The nanobody covered a patch of helix and neighboring strand on a DUF3343 domain-containing protein from Dethiosulfovibrio, a surface of mixed nonpolar and charged side chains. Its CDR2 loop lay against the helix, and CDR3 ran along the strand. All structures and binding effects described here were computed, not measured.

Target: MSEKAYALFQTQSDAQRLHRVLREREISHDVSPTPRDLSRSCGMALRFSITEVTAVSRIAESIKVPIEIAKSPDPPRLGKSSSINVPV

Starting nanobody: QVQLVESGGGLVQAGGSLRLSCAASGRTSSIFSMGWFRQAQGKEREFVATIYLSYDITYYTNSVKGRFTISRDDATNTVYLQMNSLKPEDTAIYYCAASRNGRVIQRPPPGYYDYWGQGTQVTVSS

Residues are numbered sequentially along each chain, not by an antibody scheme. Every mutation was in the nanobody, and each variant was compared with its parent, the best design up to then.

## Variant 1: position 103

Changing R to W at position 103 in CDR3 was predicted to be very harmful. Arginine had packed on target E68 and A70 and formed a salt bridge with E68, despite the like charge of target R40 nearby. Tryptophan could not supply that bridge, and no reliable pose emerged.

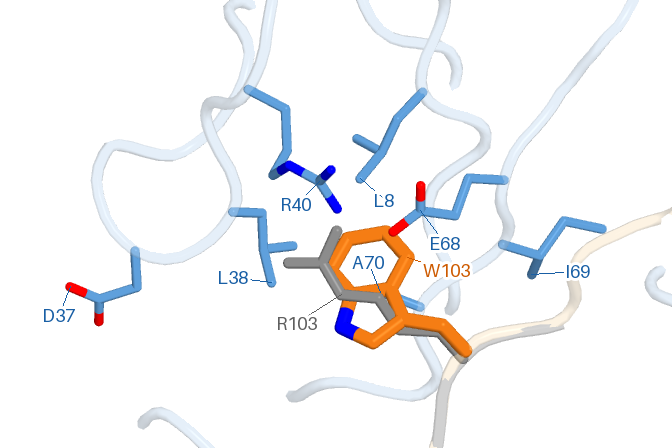
R to W at position 103, laid onto the parent's pose near target R40, E68 and A70, with the old side chain gray, the new one orange and target residues blue. Dashes in these pictures mark polar contacts in a single prediction; the text goes by what most predictions agree on, which may be fewer bonds.

## Variant 2: positions 55 and 100

With Y to I at position 55 in CDR2 and R to M at position 100 in CDR3, the modelled interaction became far weaker. Binder Y55 had rested on target I50 and V53, its backbone hydrogen-bonded to T54, whereas binder R100 had no lasting contact. The variant could not be placed confidently; losing tyrosine was the likelier cause, though not isolated.

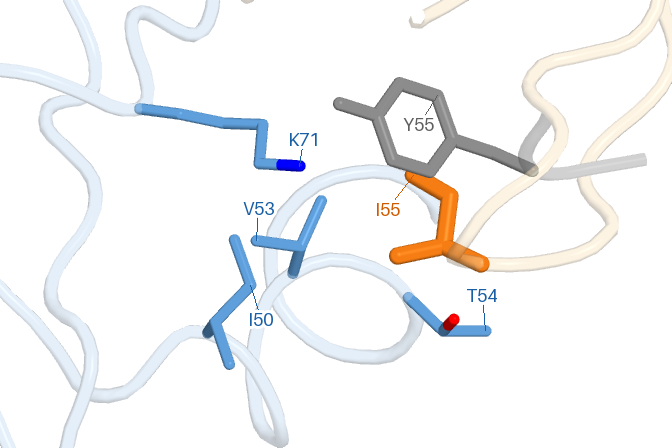
Y to I at position 55, with target I50, V53 and T54.

## Variant 3: position 105

The predicted effect of I to R at position 105 in CDR3 was positive. Both side chains packed on target E68, and the nanobody's framework K65 gained a salt bridge with target E61. Arginine may have suited its acidic neighbor better, although it formed no bridge itself. This variant became the parent.

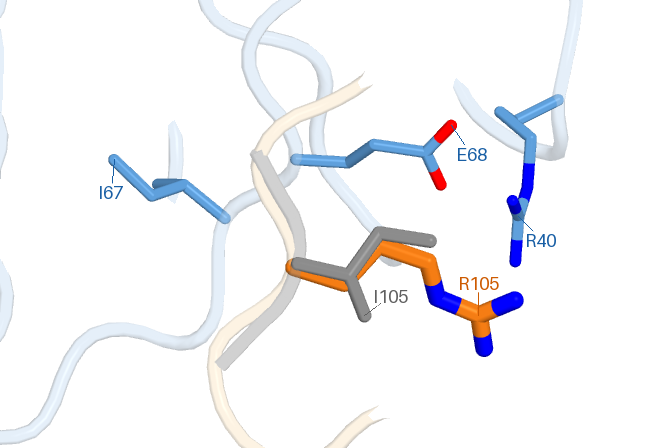
I to R at position 105, with target R40, I67 and E68.

## Variant 4: positions 57 and 103

Pairing I to E at position 57 in CDR2 with R to F at position 103 had a strongly negative predicted effect. Isoleucine had covered target V53, T54 and S57, an awkward place to bury a charge, while phenylalanine removed the partner of target E68. Either could explain the lack of a dependable pose.

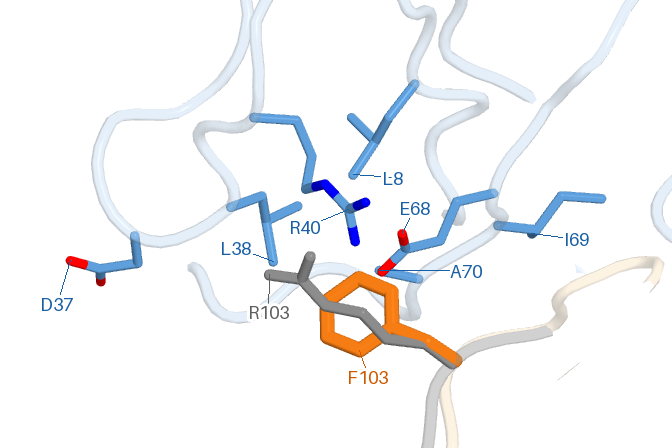
R to F at position 103, laid onto the parent's pose near target L38, E68 and A70.

## Variant 5: position 103

R to Y at position 103 made the modelled interaction much weaker. The parent's arginine touched target L38, E68 and A70 and paired with E68's charge. Tyrosine left the pose uncertain, suggesting that even a polar aromatic could not replace a flexible cation.

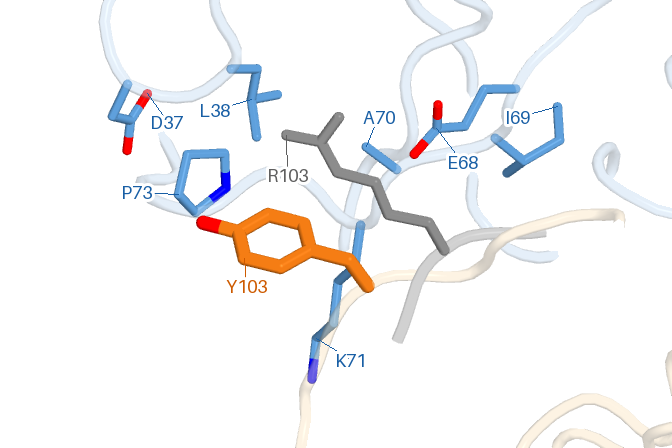
R to Y at position 103, with target L38, E68 and A70.

## Variant 6: position 106

Mutating Q to L at position 106 in CDR3 was predicted to be highly harmful. Glutamine had hydrogen-bonded to the backbone of target V65, in the loop preceding the strand. Leucine's side chain cannot do so, which may be why no convincing pose remained.

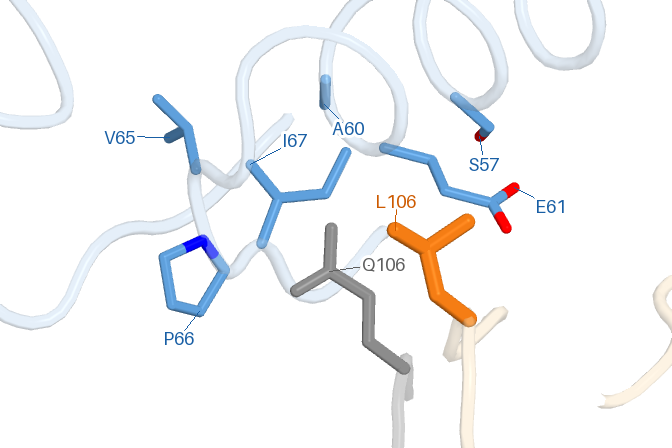
Q to L at position 106, with target V65, P66 and I67.

## Variant 7: position 55

For Y to D at position 55, the predicted effect was sharply negative. Tyrosine's contacts with target V53 and T54 gave way to an unresolved binding mode. A short, charged side chain was probably poor cover for nonpolar V53.

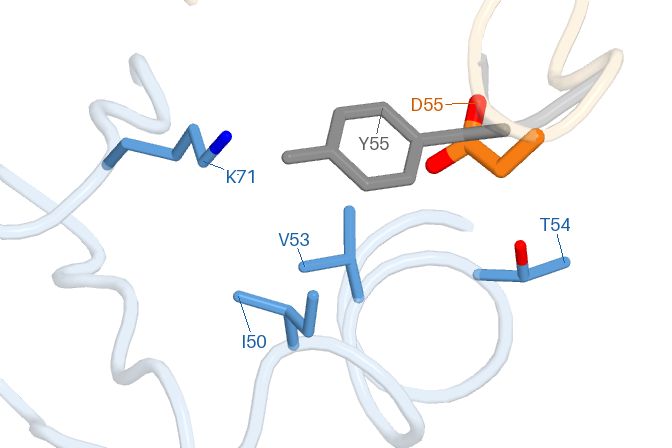
Y to D at position 55, laid onto the parent's pose near target I50, V53 and T54.

## Variant 8: positions 55 and 104

The combination of Y to E at position 55 and V to L at position 104 in CDR3 greatly weakened the modelled interaction. Valine had packed on target I69, with a hydrogen bond joining their backbones. No trustworthy pose was found, but the acid introduced beside target V53 prevented judging leucine separately.

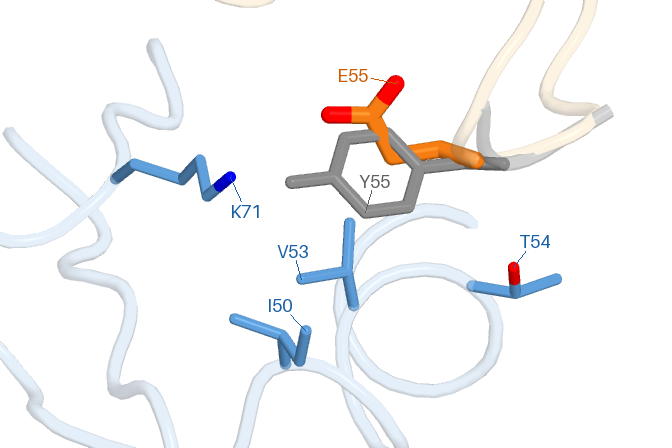
Y to E at position 55, laid onto the parent's pose near target I50, V53 and T54.

## Variant 9: position 104

V to W at position 104 was predicted to be severely harmful. The fit against target I69 was replaced by no definite pose. Backbone pairing holds two chains close together, so there may have been too little room for tryptophan.

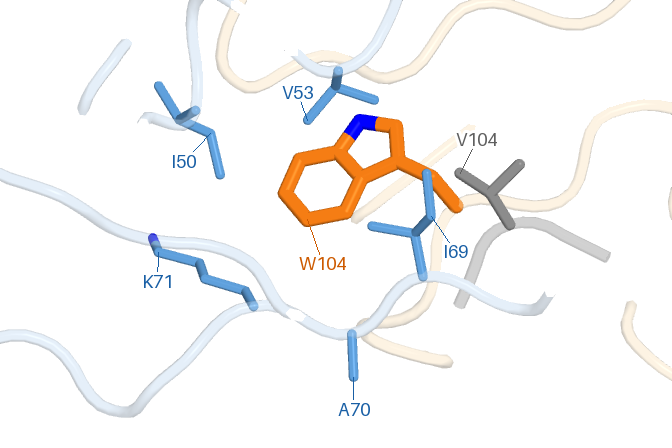
V to W at position 104, with target V53, I69 and A70.

## Variant 10: positions 59 and 105

The modelled interaction was far weaker after Y to E at position 59 in CDR2 and R to G at position 105. The original side chains had lain on target E61 and E68, respectively. Charge repulsion at the first site or lost packing at the second could account for the uncertain pose.

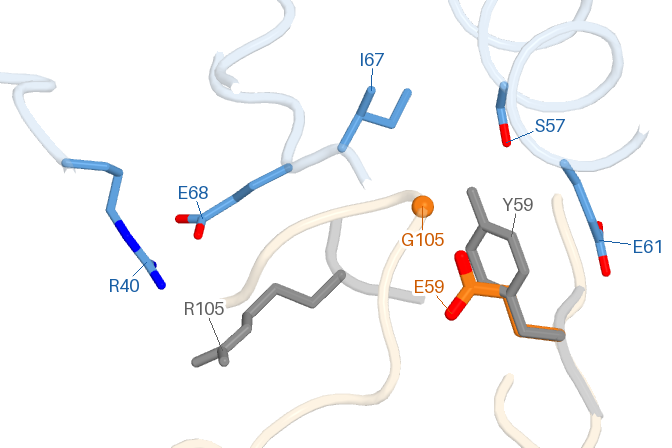
Y to E at position 59 and R to G at position 105, laid onto the parent's pose near target E61 and E68.

## Variant 11: positions 57 and 100

Together, I to L at position 57 and R to E at position 100 were predicted to be helpful. Leucine kept contact with target T54 and S57 but not V53. Glutamate grazed target R77, where arginine had made no stable contact. The charge reversal may have suited that basic loop, but neither mutation could be credited alone. Both were carried forward.

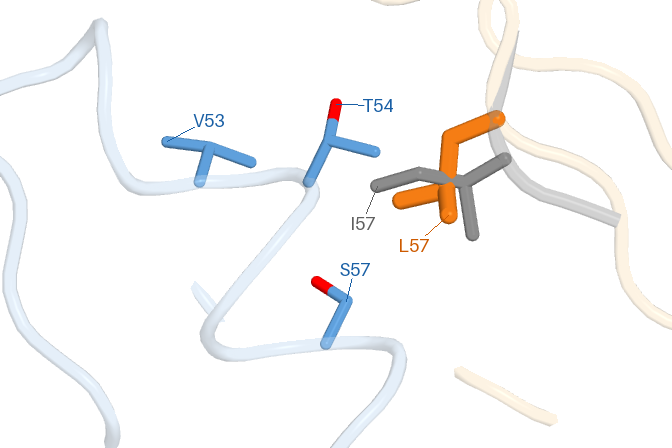
I to L at position 57, with target V53, T54 and S57.

## Variant 12: position 55

Y to W at position 55 had a large negative predicted effect. Tryptophan still packed on target V53 and hydrogen-bonded to the backbone of I50, but the bond to T54 vanished and the nanobody shifted. The larger ring apparently did not fit the parent's arrangement.

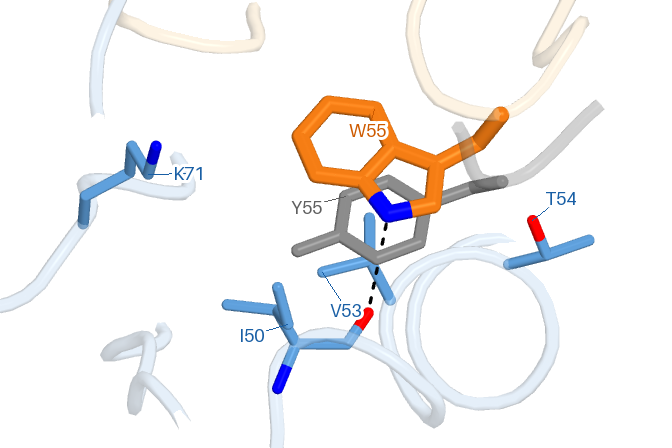
Y to W at position 55, with target I50, V53 and T54.

## Variant 13: positions 103 and 115

Two CDR3 mutations, R to N at position 103 and Y to H at position 115, weakened the modelled interaction. Asparagine hydrogen-bonded to target E68 and packed on E68, I69 and A70, but arginine's salt bridges with E68 and D74 were gone, and the pose moved. Histidine lost only a faint touch on target K80, making the missing charge the more plausible cause.

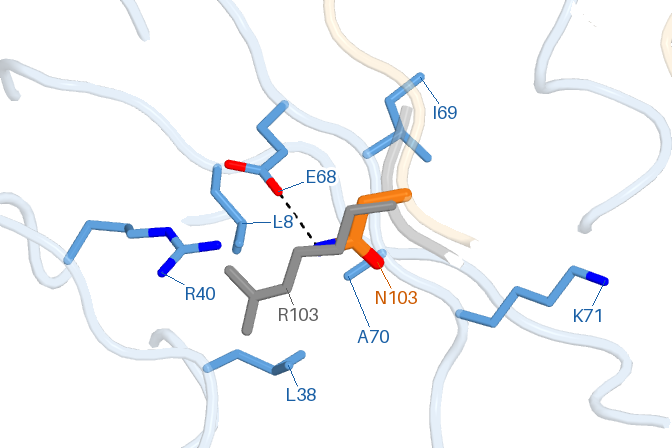
R to N at position 103, with target E68, I69 and A70.

## Variant 14: position 59

Replacing Y with W at position 59 was predicted to be harmful. Tryptophan added target S57 to the existing E61 contact, and binder R103 gained a hydrogen bond to the backbone of target L38. These additions did not explain the decline.

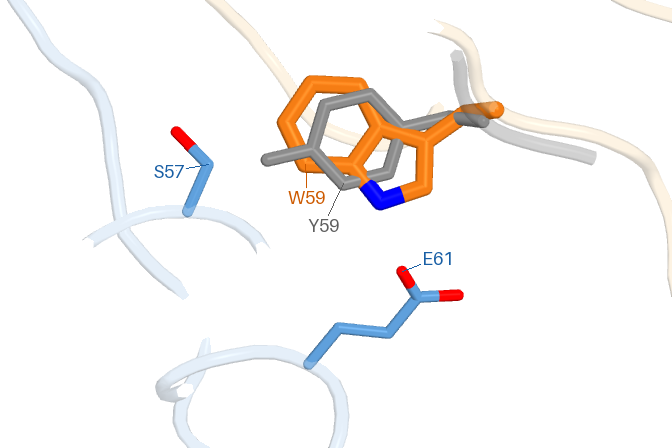
Y to W at position 59, with target S57 and E61.

## Variant 15: position 59

The modelled interaction grew stronger with Y to F at position 59. The ring stayed on target E61, which gained a salt bridge with binder R107. Removing the hydroxyl may have eased arginine's approach. This variant became the parent.

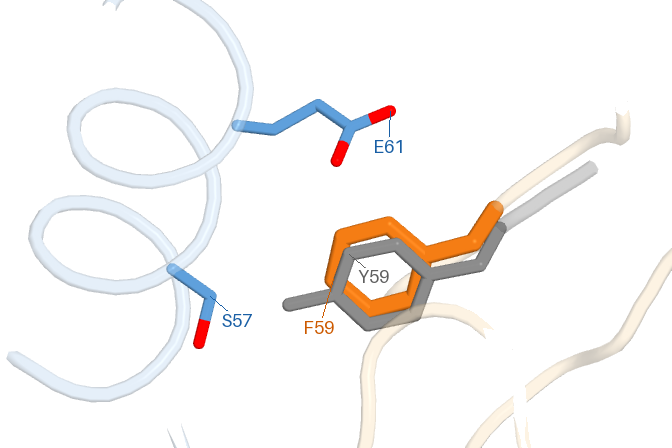
Y to F at position 59, with target S57 and E61.

## Variant 16: position 55

The predicted effect of Y to F at position 55 was negative. Phenylalanine packed on target I50 as well as V53, but the binder's backbone hydrogen bond to T54 disappeared. Since that bond did not use the hydroxyl, the ring may have settled differently and displaced the loop.

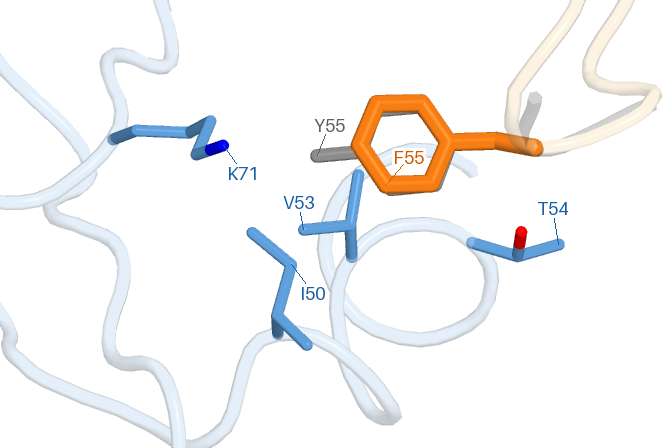
Y to F at position 55, with target I50, V53 and T54.

## Variant 17: position 101

N to G at position 101 in CDR3 was predicted to be harmless, though no improvement. Packing on target R77 dwindled to a light touch, suggesting that this side chain contributed little. The parent was retained.

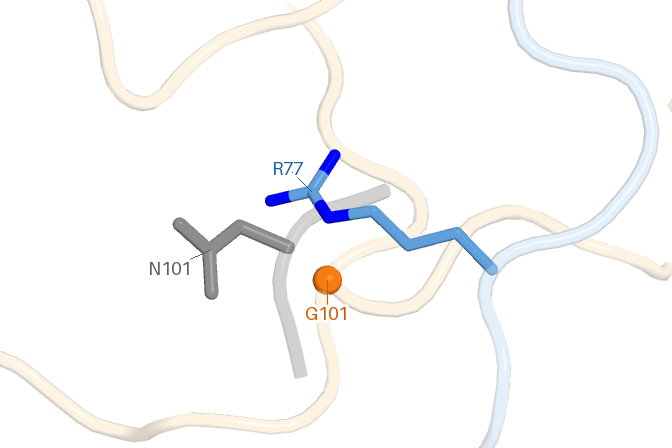
N to G at position 101, with target R77.

## What the predictions favored

The best design came from variant 15 and carried I to L at position 57, Y to F at position 59, R to E at position 100 and I to R at position 105. Its interface was modelled confidently, and its predicted binding was far stronger than the starting nanobody's.

Final nanobody: QVQLVESGGGLVQAGGSLRLSCAASGRTSSIFSMGWFRQAQGKEREFVATIYLSYDLTFYTNSVKGRFTISRDDATNTVYLQMNSLKPEDTAIYYCAASENGRVRQRPPPGYYDYWGQGTQVTVSS

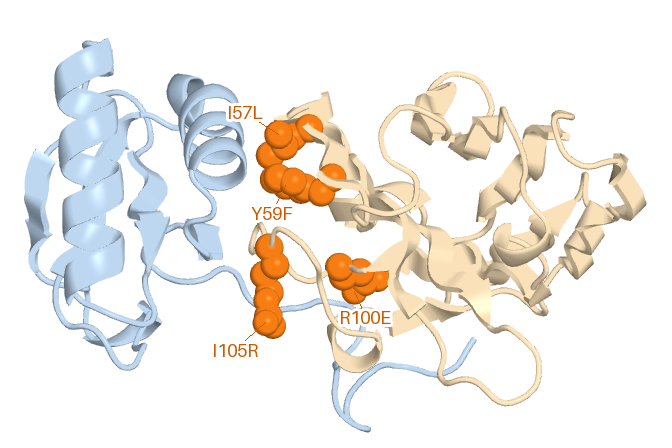
The final complex, with the target pale blue, the nanobody pale orange and side chains that differ from the start as orange spheres.

Along the target's helix, the predictions favored tyrosine at binder position 55 against V53 and T54, an aliphatic residue at 57 over T54 and S57, and phenylalanine at 59 on E61. Along the target's strand and adjoining loops, they favored arginine at binder position 103 bridging E68 and D74, compact valine at 104 against I69, arginine at 105 on E68, and glutamine at 106 bonding to the backbone of V65 and I67.

Complementary charges completed the modelled interface: binder K65 and R107 paired with target E61, and binder D114 with target R77. Binder E100 hydrogen-bonded to the backbone of target L78, though its separate value was untested.

The predictions argued against tryptophan at binder positions 55, 59, 103 and 104 and, less conclusively where mutations were paired, against acids facing the helix. Above all, they disfavored giving up binder Y55, R103 or Q106, even when a replacement offered extra packing.